# Mutating a nanobody against enoyl-CoA hydratase

The target is enoyl-CoA hydratase from Alphaproteobacteria: MQEQKLYGRRDGAVGHLVFNNPAKLNAVSLDMWDSFVSILKDFDADPEIRCLVVSGAGGKAFVSGADISKFESERANAEAQVRYDAISKEGYESLYNFSKPTIAKITGYCIGGGMNLAACCDLRYSNEGARFGVPAAKLGLGYGFLRIERFSRIVGLPRAMEFLFTAKQYSSKEAYDMGLVHGVAADAELDAMVDGITGAIAQNAPLTIALAKAAAREIAKPESKQDHKKLEKMAVACFDSEDFKEGRRAFMEKRKPMFKGR

The starting nanobody, numbered sequentially along its chain, is: QLQLVESGGGLVQAGGSMRLSCAASGTGDLPYMGWHRQAPGKQRELVAKIVAGSPTYDDSVKGRFTISRDNTKNTVYLQMNSLKVEDTAVYYCAAFDYVTTFRLYWGQGTQVTVSS

Computed backbone of the complex, before any changes:
């Protein structure tokens, strides 16, 4: 049975999106983006899924960027490049705009497109051996404004410039120190660390978390484009929810609340 | 500080059963608890975990082992049935403290030996 290069699986309340092309360090090819978007839509629609983990199989890479072997067929001329950019942008945007929390679980190389995938996630955790970089300048590749904007919001503009100007690779310790990743674990412990984080998210009130994430997405917009009415409506939904009643009751009863997302 | 204490290990004949317990003391919210094992000369590997009440099993123990949790006592159990010689290992309890330390904690381990 041939394994898929990109697949989804469920583990309790956690949806997993797995890049599975380890022979090529999980490099992304154009043909993966339709599956990527479809899997995200399925997880978003599933009320049992409380969060998403993005990872790479094989232990050597999260994602090492675009699949160079497909460069001639996917990016050979200006027209092909425009089509490639449109399809890949839809993929990245579907992750960035995913309504539930997203966690990048990073093992090994997180390079180029891998950095953009990680930056589209809400949270990032890595193993000790992870390496981070954006090699665009070594390839003569133009790096888009939206990617730079999102990355600079995570590490600050000066750090983002160092990444882009030098194209150097950073260690997991450097990534932690600059705020790119929220935590670093030994290889044997990374899965348990991420399970602890996703477990905590899954036990918390989904409507409250959705509001917090929606607010973060509005904050990232120019003020004139922010939809405050949406945020107000979501806040009212939290106050009117059965979960808010349960949270108050559980607090008074000194027990763990049982949130249902409504 | 979170402390994990395993119990229930020992010697058992192949085909037999054994139940391990792990009691967590200290701070109380532990969304992740799990069992790992380490055979001689091998790396520590996941056996079973409970994440927010959902159990997951390594393929090698699926159908034979059952993980369960008593949330009122912060105690996790591993019921091991149809034991095989290759199940021989030190079994470690693990829990993640996301409240105070953001660290993974391990117990001291309990030896399980399955004899032919």
């Amino acid at each position: 049975m041939q394994e898929q290069k990109l697949y989804g699986r469920r583990d309790g309340a956690v949806g997993h999106l797995v890049f599975n092309n380890p022979a090529k360090l999980n490099a992304v090819s154009l043909d993966m983006w339709d599956s990527f978007v479809s899997i995200l839509k399925d997880f978003d629609a599933d009320p049992e899924i409380r969060c998403l983990v993005v990872s790479g199989a094989g232990g050597k890479a999260f994602v090492s960027g675009a699949d160079i072997s497909k460069f001639e067929s996917e990016r050979a001329n200006a027209e092909a490049q425009v089509r490639y950019d449109a399809i890949s942008k839809e993929g990245y945007e579907s992750l960035y705009n995913f309504s539930k929390p997203t966690i990048a679980k990073i093992t090994g190389y997180c390079i180029g497109g891998g950095m953009n995938l990680a930056a589209c996630c809400d949270l990032r955790y890595s193993n000790e051996g992870a390496r981070f970089g954006v090699p665009a300048a070594k390839l003569g590749l133009g790096y888009g404004f939206l990617r730079i904007e999102r990355f600079s919001r995570i590490v600050g503009l000066p750090r983002a410039m160092e990444f882009l100007f030098t194209a150097k690779q950073y260690s997991s310790k450097e990534a932690y120190d600059m705020g790119l990743v929220h935590g670093v674990a030994a290889d044997a412990e990374l899965d348990a660390m991420v399970d602890g984080i996703t477990g905590a998210i899954a036990q918390n009130a989904p409507l409250t978390i959705a509001l917090a994430k929606a607010a973060a997405r509005e904050i990232a917009k120019p003020e004139s484009k922010q939809d405050h009415k949406k945020l107000e409506k979501m806040a009212v939904a939290c106050f009117d929810s059965e979960d808010f009643k349960e949270g108050r009751r559980a607090f008074m009863e000194k027990r763990k609340p049982m949130f249902k997302g409504r | 500080q979170l402390q994990l204490v395993e119990s229930g290990g020992g010697l058992v004949q192949a085909g037999g059963s054994m139940r391990l317990s792990c009691a967590a003391s200290g701070t109380g919210d532990l969304p992740y608890m799990g069992w790992h094992r380490q055979a001689p000369g091998k790396q520590r590997e996941l056996v079973a975990k409970i994440v927010a009440g959902s159990p997951t099993y390594d393929d090698s123990v699926k159908g034979r082992f059952t993980i369960s949790r008593d949330n009122t006592k912060n105690t996790v159990y591993l019921q091991m049935n149809s034991l095989k010689v290759e199940d021989t290992a030190v079994y470690y309890c693990a829990a993640f403290d996301y409240v105070t330390t953001f660290r993974l904690y391990w117990g001291q381990g309990t030896q399980v030996t399955v004899s032919s």

All structures and mutation effects here are inferred from a model's prediction of the interface, not measured.

## P31G + M33E

The paired CDR1 mutations P31G + M33E are predicted to be helpful, and this mutant becomes the template, the design on which further mutations are made. Pro31 rests against the target's Gly199 and Ala200, whereas glycine only grazes the helix that holds them. Neither Met33 nor Glu33 makes a steady target contact.

Elsewhere, the binder's Tyr32 and Phe102 gain packing against target Gly196 and Ala200, while some contacts with target Glu189 and Met193 are lost. The loops may be settling differently, but neither mutation can be credited alone.

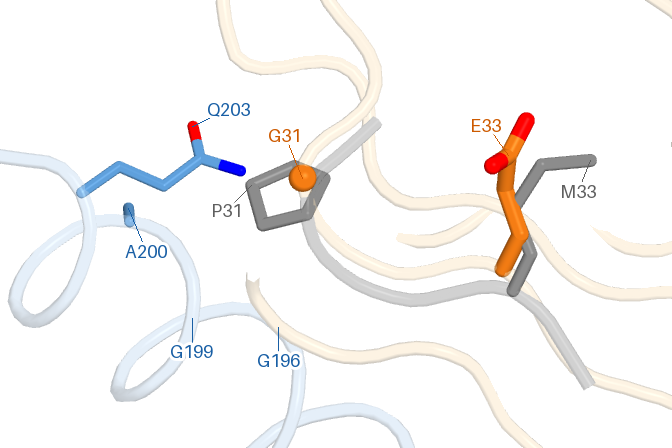
P31G + M33E near target Gly196, Gly199, Ala200 and Gln203, with old side chains gray, new ones orange and target residues blue. These views use one predicted model apiece and draw its polar contacts as dashes; the description keeps to bonds found in a majority of the models.

## V51R

V51R, in CDR2, gives a predicted gain and joins the template. Valine hardly reaches the target's Asp195 and Gly199. Arginine forms salt bridges with target Asp11 and Asp195, hydrogen bonds to Thr198 and the Asp11 backbone, and lies along Val14, Asp195, Thr198 and Gly199. Its length and positive charge appear well suited to this acidic patch between strand and helix.

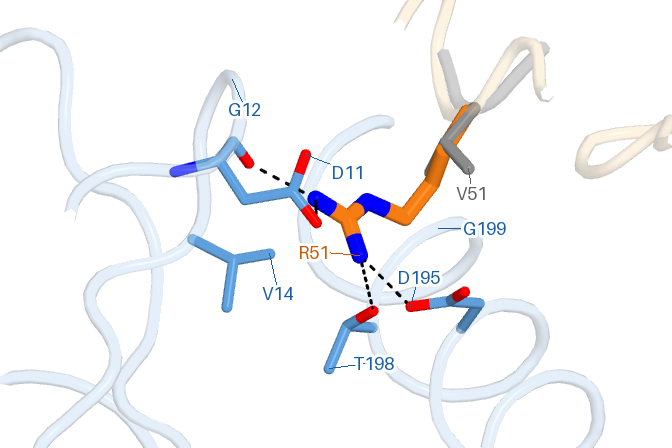
V51R with target Asp11, Val14, Asp195, Thr198 and Gly199.

## K49T

With K49T in CDR2, the design ranks far worse. Lys49 forms salt bridges with the same target aspartates, Asp11 and Asp195. The model cannot place the mutant confidently, so its contacts are unknown, but a short, neutral threonine is unlikely to replace that pairing.

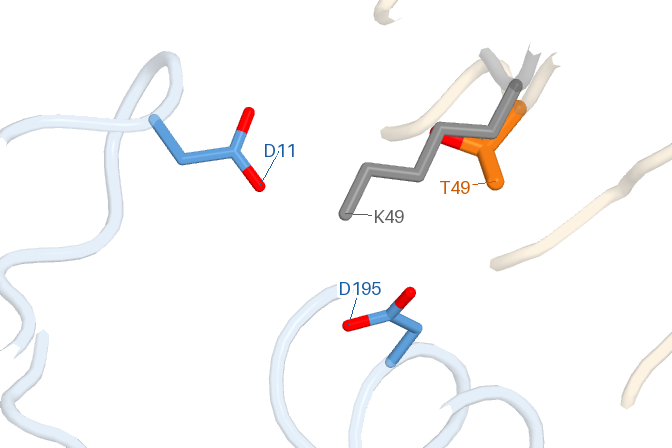
K49T beside target Asp11 and Asp195.

## F102R

The CDR3 mutation F102R is predicted to be very harmful. Phe102 covers the target's Ile197 and Ala200, while arginine finds no steady partner. The binder's Arg51 and Tyr98 also each lose a hydrogen bond. This nonpolar stretch of helix probably offers a charged side chain little in return for giving up water.

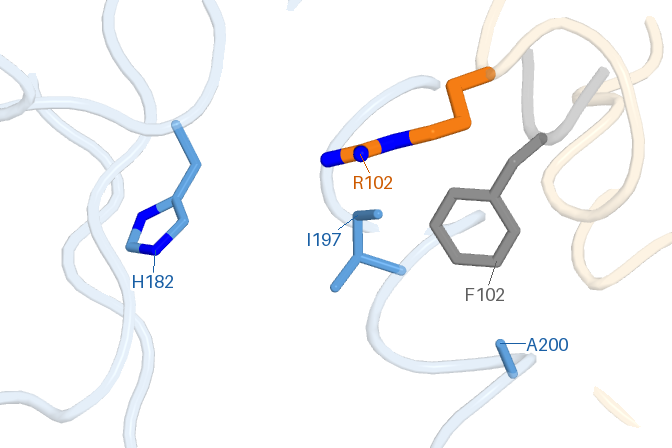
F102R near target His182, Ile197 and Ala200.

## Y32L

Y32L, in CDR1, brings a large predicted loss. Tyr32 lies across the target's Ala192, Asp195 and Gly196, and with leucine there is no reliable model of the complex. Glycine leaves a helix surface flat and exposed, which may suit an aromatic ring better than a branched side chain.

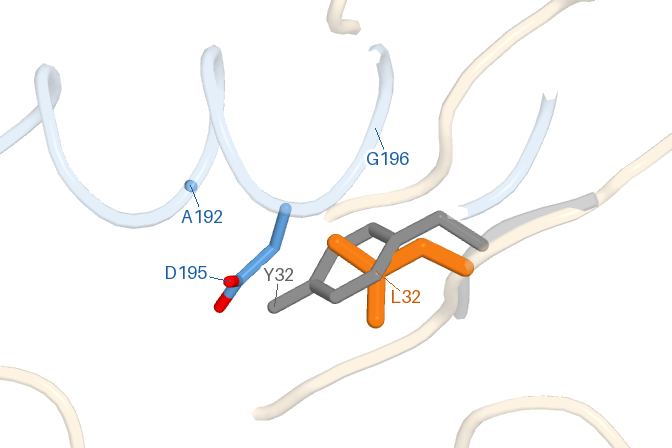
Y32L with target Ala192, Asp195 and Gly196.

## A52S

The CDR2 mutant A52S is much less likely to bind, by the model. Ala52 sits against the target's Ala202, whereas serine only brushes Gly199 and Gln203. The binder also loses Arg51's packing against target Thr198 and Thr56's hydrogen bond to target Asp11. Even one added hydroxyl seems enough to unsettle this loop.

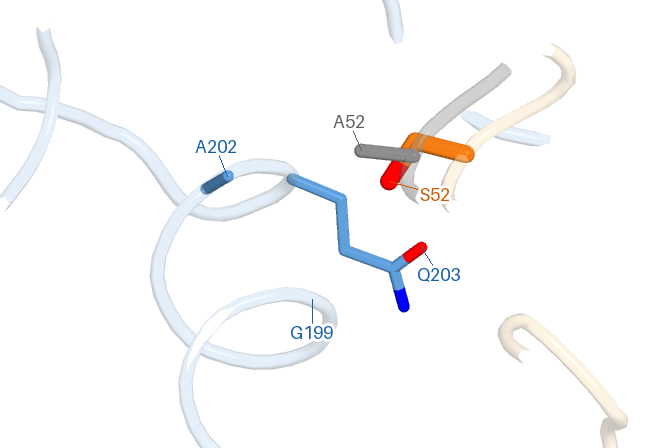
A52S near target Gly199, Ala202 and Gln203.

## F96N

F96N, in CDR3, is predicted to be strongly deleterious. Phe96 presses against the target's Gly196 and Ile197, and the asparagine mutant has no trustworthy placement. A small polar amide is presumably a poor cover for that nonpolar surface.

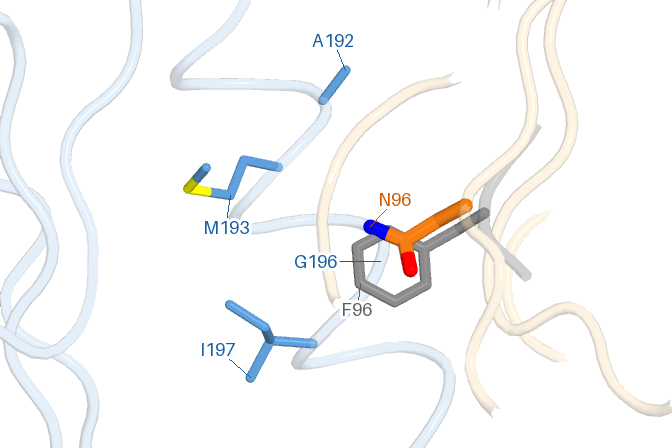
F96N with target Ala192, Met193, Gly196 and Ile197.

## K49W

Putting tryptophan into CDR2 with K49W ranks far worse. The model again settles on no convincing complex without Lys49's salt bridges to target Asp11 and Asp195. Since both a small and a large neutral replacement fare badly, positive charge is probably what matters here.

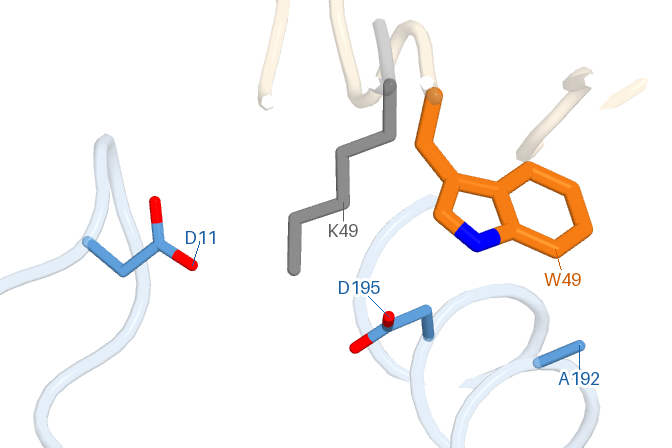
K49W beside target Asp11, Ala192 and Asp195.

## F96L

A large predicted loss follows from F96L in CDR3. Leucine still touches the target's Gly196 and Ile197, but the binder's nearby Tyr98 loses its packing against target Gly196, Gly199 and Gln203. Being hydrophobic is apparently not enough, and the phenyl ring may also help position the rest of the loop.

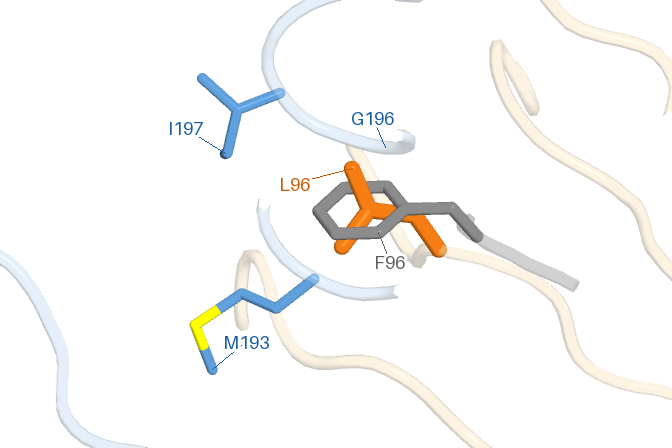
F96L near target Met193, Gly196 and Ile197.

## Y98T

Y98T, also in CDR3, is predicted to be beneficial and is carried forward. Tyr98 hydrogen bonds to the backbone of target Gly196 and Ala200 and spreads over both, along with Gly199 and Gln203. Threonine keeps only the packing against Ala200, while the binder's Asp29 gains a hydrogen bond to target Gln203.

The contacts alone do not explain the gain. The smaller residue may relieve crowding, a reminder that more contact need not mean a better fit.

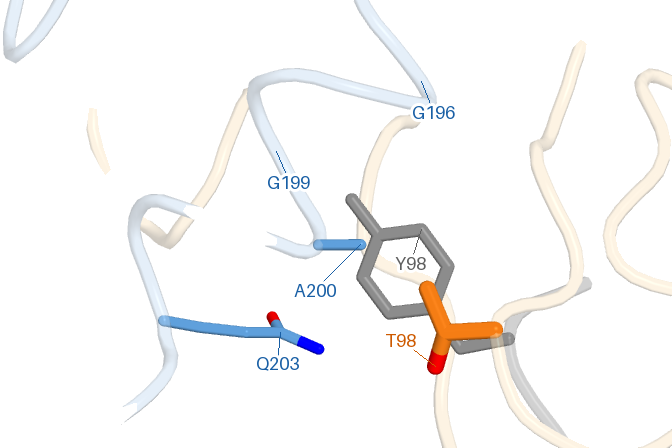
Y98T with target Gly196, Gly199, Ala200 and Gln203.

## F96L on the Thr98 template

Repeated on the new template, F96L again ranks far worse. Leucine now keeps target Gly196 but loses Ile197, and the hydrogen bond to target Gln203 passes from the binder's Asp29 to its Leu30 backbone. The penalty persists without Tyr98, which suggests that the ring's own fit matters.

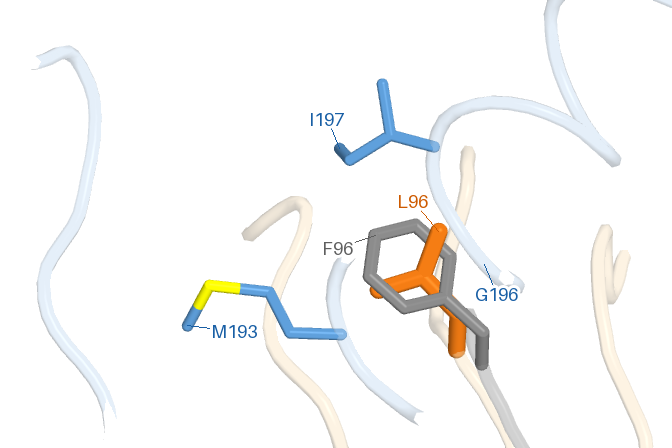
F96L beside target Met193, Gly196 and Ile197.

## L104F

The CDR3 mutation L104F is predicted to be very harmful. Leu104 touches the target's Ala192, and phenylalanine extends to Gly196 as well, but the binder's Tyr32 loses its own contact with Ala192. The larger side chain may compete with Tyr32 for the same surface.

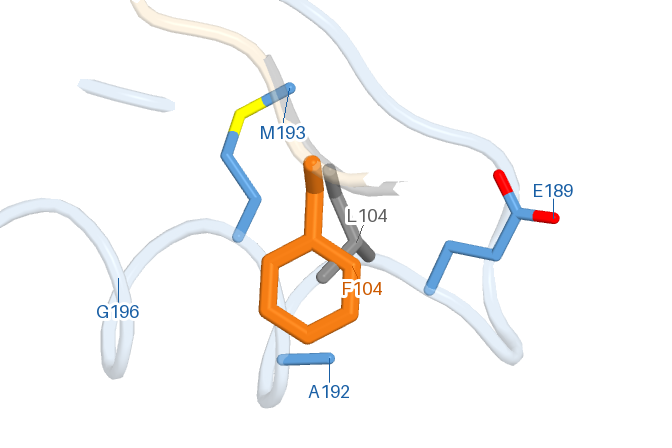
L104F near target Glu189, Ala192, Met193 and Gly196.

## G31P

G31P, which restores the starting CDR1 proline, is predicted to be neutral, so the template keeps glycine. Proline packs against target Gly199 and Ala200, where glycine makes little contact, but the binder's Thr98 and Phe102 lose Ala200. These shifts may roughly cancel. The result hints that M33E contributed to the earlier paired gain, although the template has changed since then.

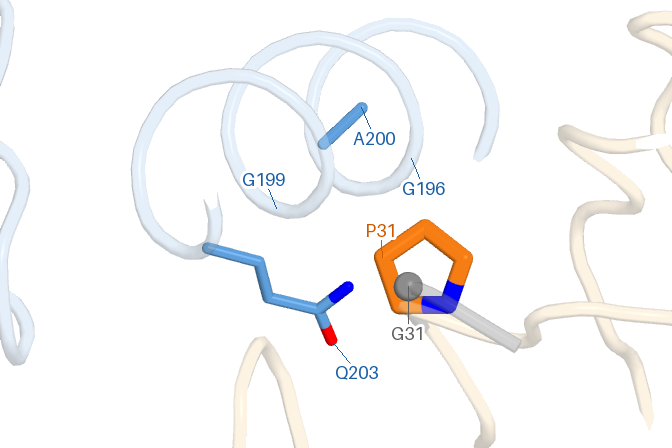
G31P with target Gly196, Gly199, Ala200 and Gln203.

## R51S + F102Y

Changing CDR2 and CDR3 together with R51S + F102Y produces a large predicted loss. Ser51 offers just a hydrogen bond to the backbone of target Asp195 in place of arginine's salt bridges and broad packing. Tyr102 keeps target Ile197 but loses Ala200. Removing the arginine is a plausible cause, but this mutant cannot separate the two effects.

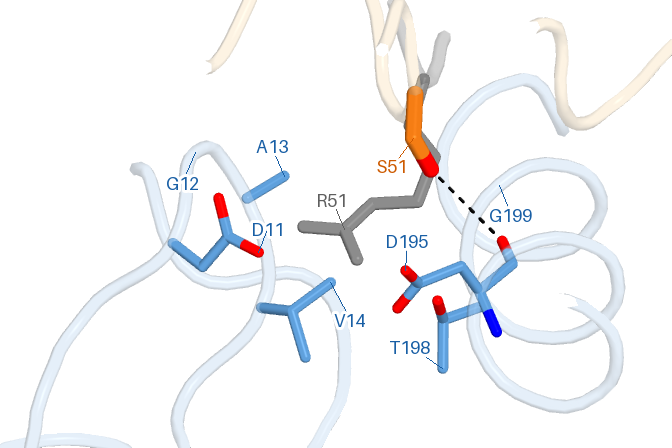
R51S near target Asp11, Val14, Asp195, Thr198 and Gly199.

## F96A

By the model, the CDR3 mutant F96A is far less likely to bind. Alanine only skims the target's Gly196 and no longer reaches Ile197. Taken with asparagine and leucine, it points to a need for a large, flat, nonpolar side chain here.

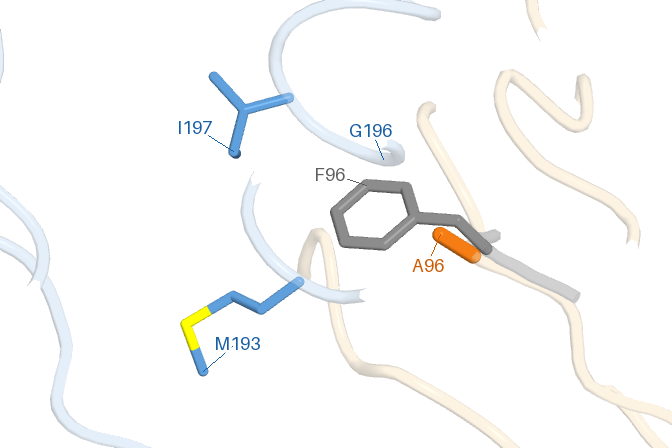
F96A with target Met193, Gly196 and Ile197.

## Y32N

Y32N, in CDR1, ranks far worse than the template. Asparagine stays against target Asp195 and Gly196 and adds a hydrogen bond to the Asp195 backbone, but gives up Ala192. The binder's Arg51 loses its salt bridge to target Asp11 and its packing against Val14, and binder Asp29 loses its bond to target Gln203. As the leucine mutant also suggests, the tyrosine ring may help seat the wider interface.

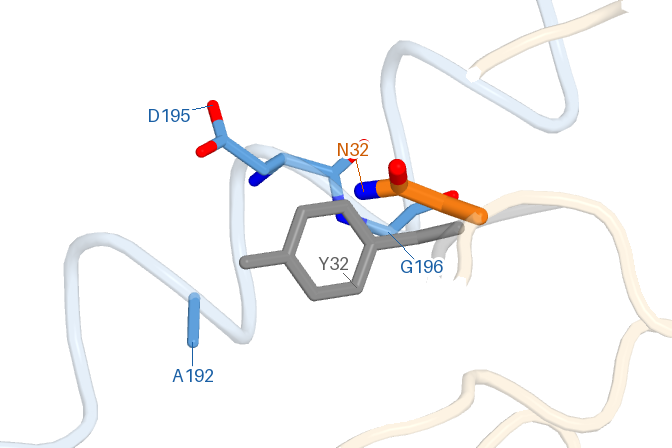
Y32N beside target Ala192, Asp195 and Gly196.

## The resulting design

The best design carries P31G + M33E + V51R + Y98T. It ranks far better than the start, and its interface is predicted with confidence.

Its sequence is: QLQLVESGGGLVQAGGSMRLSCAASGTGDLGYEGWHRQAPGKQRELVAKIRAGSPTYDDSVKGRFTISRDNTKNTVYLQMNSLKVEDTAVYYCAAFDTVTTFRLYWGQGTQVTVSS

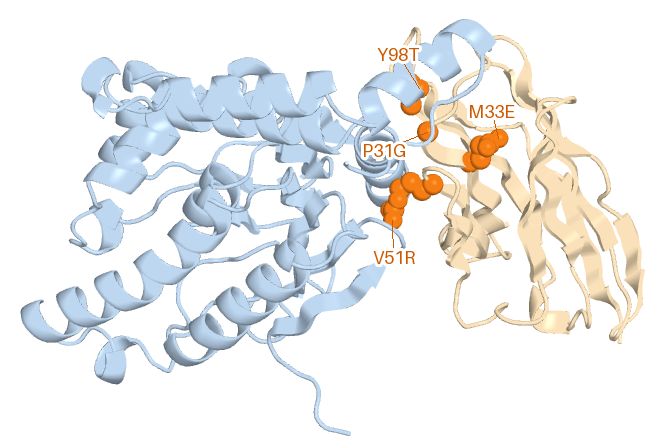
The final complex, with the target pale blue, the binder pale orange and side chains that differ from the start as orange spheres.

## What this target wants from a binder

The predictions favor long, positively charged side chains facing the target's Asp11 and Asp195, supplied here by the binder's Lys49 and Arg51. Along the target helix from Ala192 to Ala200, they favor aromatic rings: the binder's Tyr32 and Phe96 around target Gly196, and its Phe102 over target Ile197 and Ala200.

Around these anchors, the model prefers modest side chains on the binder: alanine at 52, threonine over tyrosine at 98, and leucine over phenylalanine at 104. Position 31 accepts glycine or proline. The predictions argue against removing the charge at 49 or 51, replacing the ring at 32 or 96 with something smaller, putting arginine at 102 or a hydroxyl at 52, and adding bulk that gains a contact at a neighbor's expense.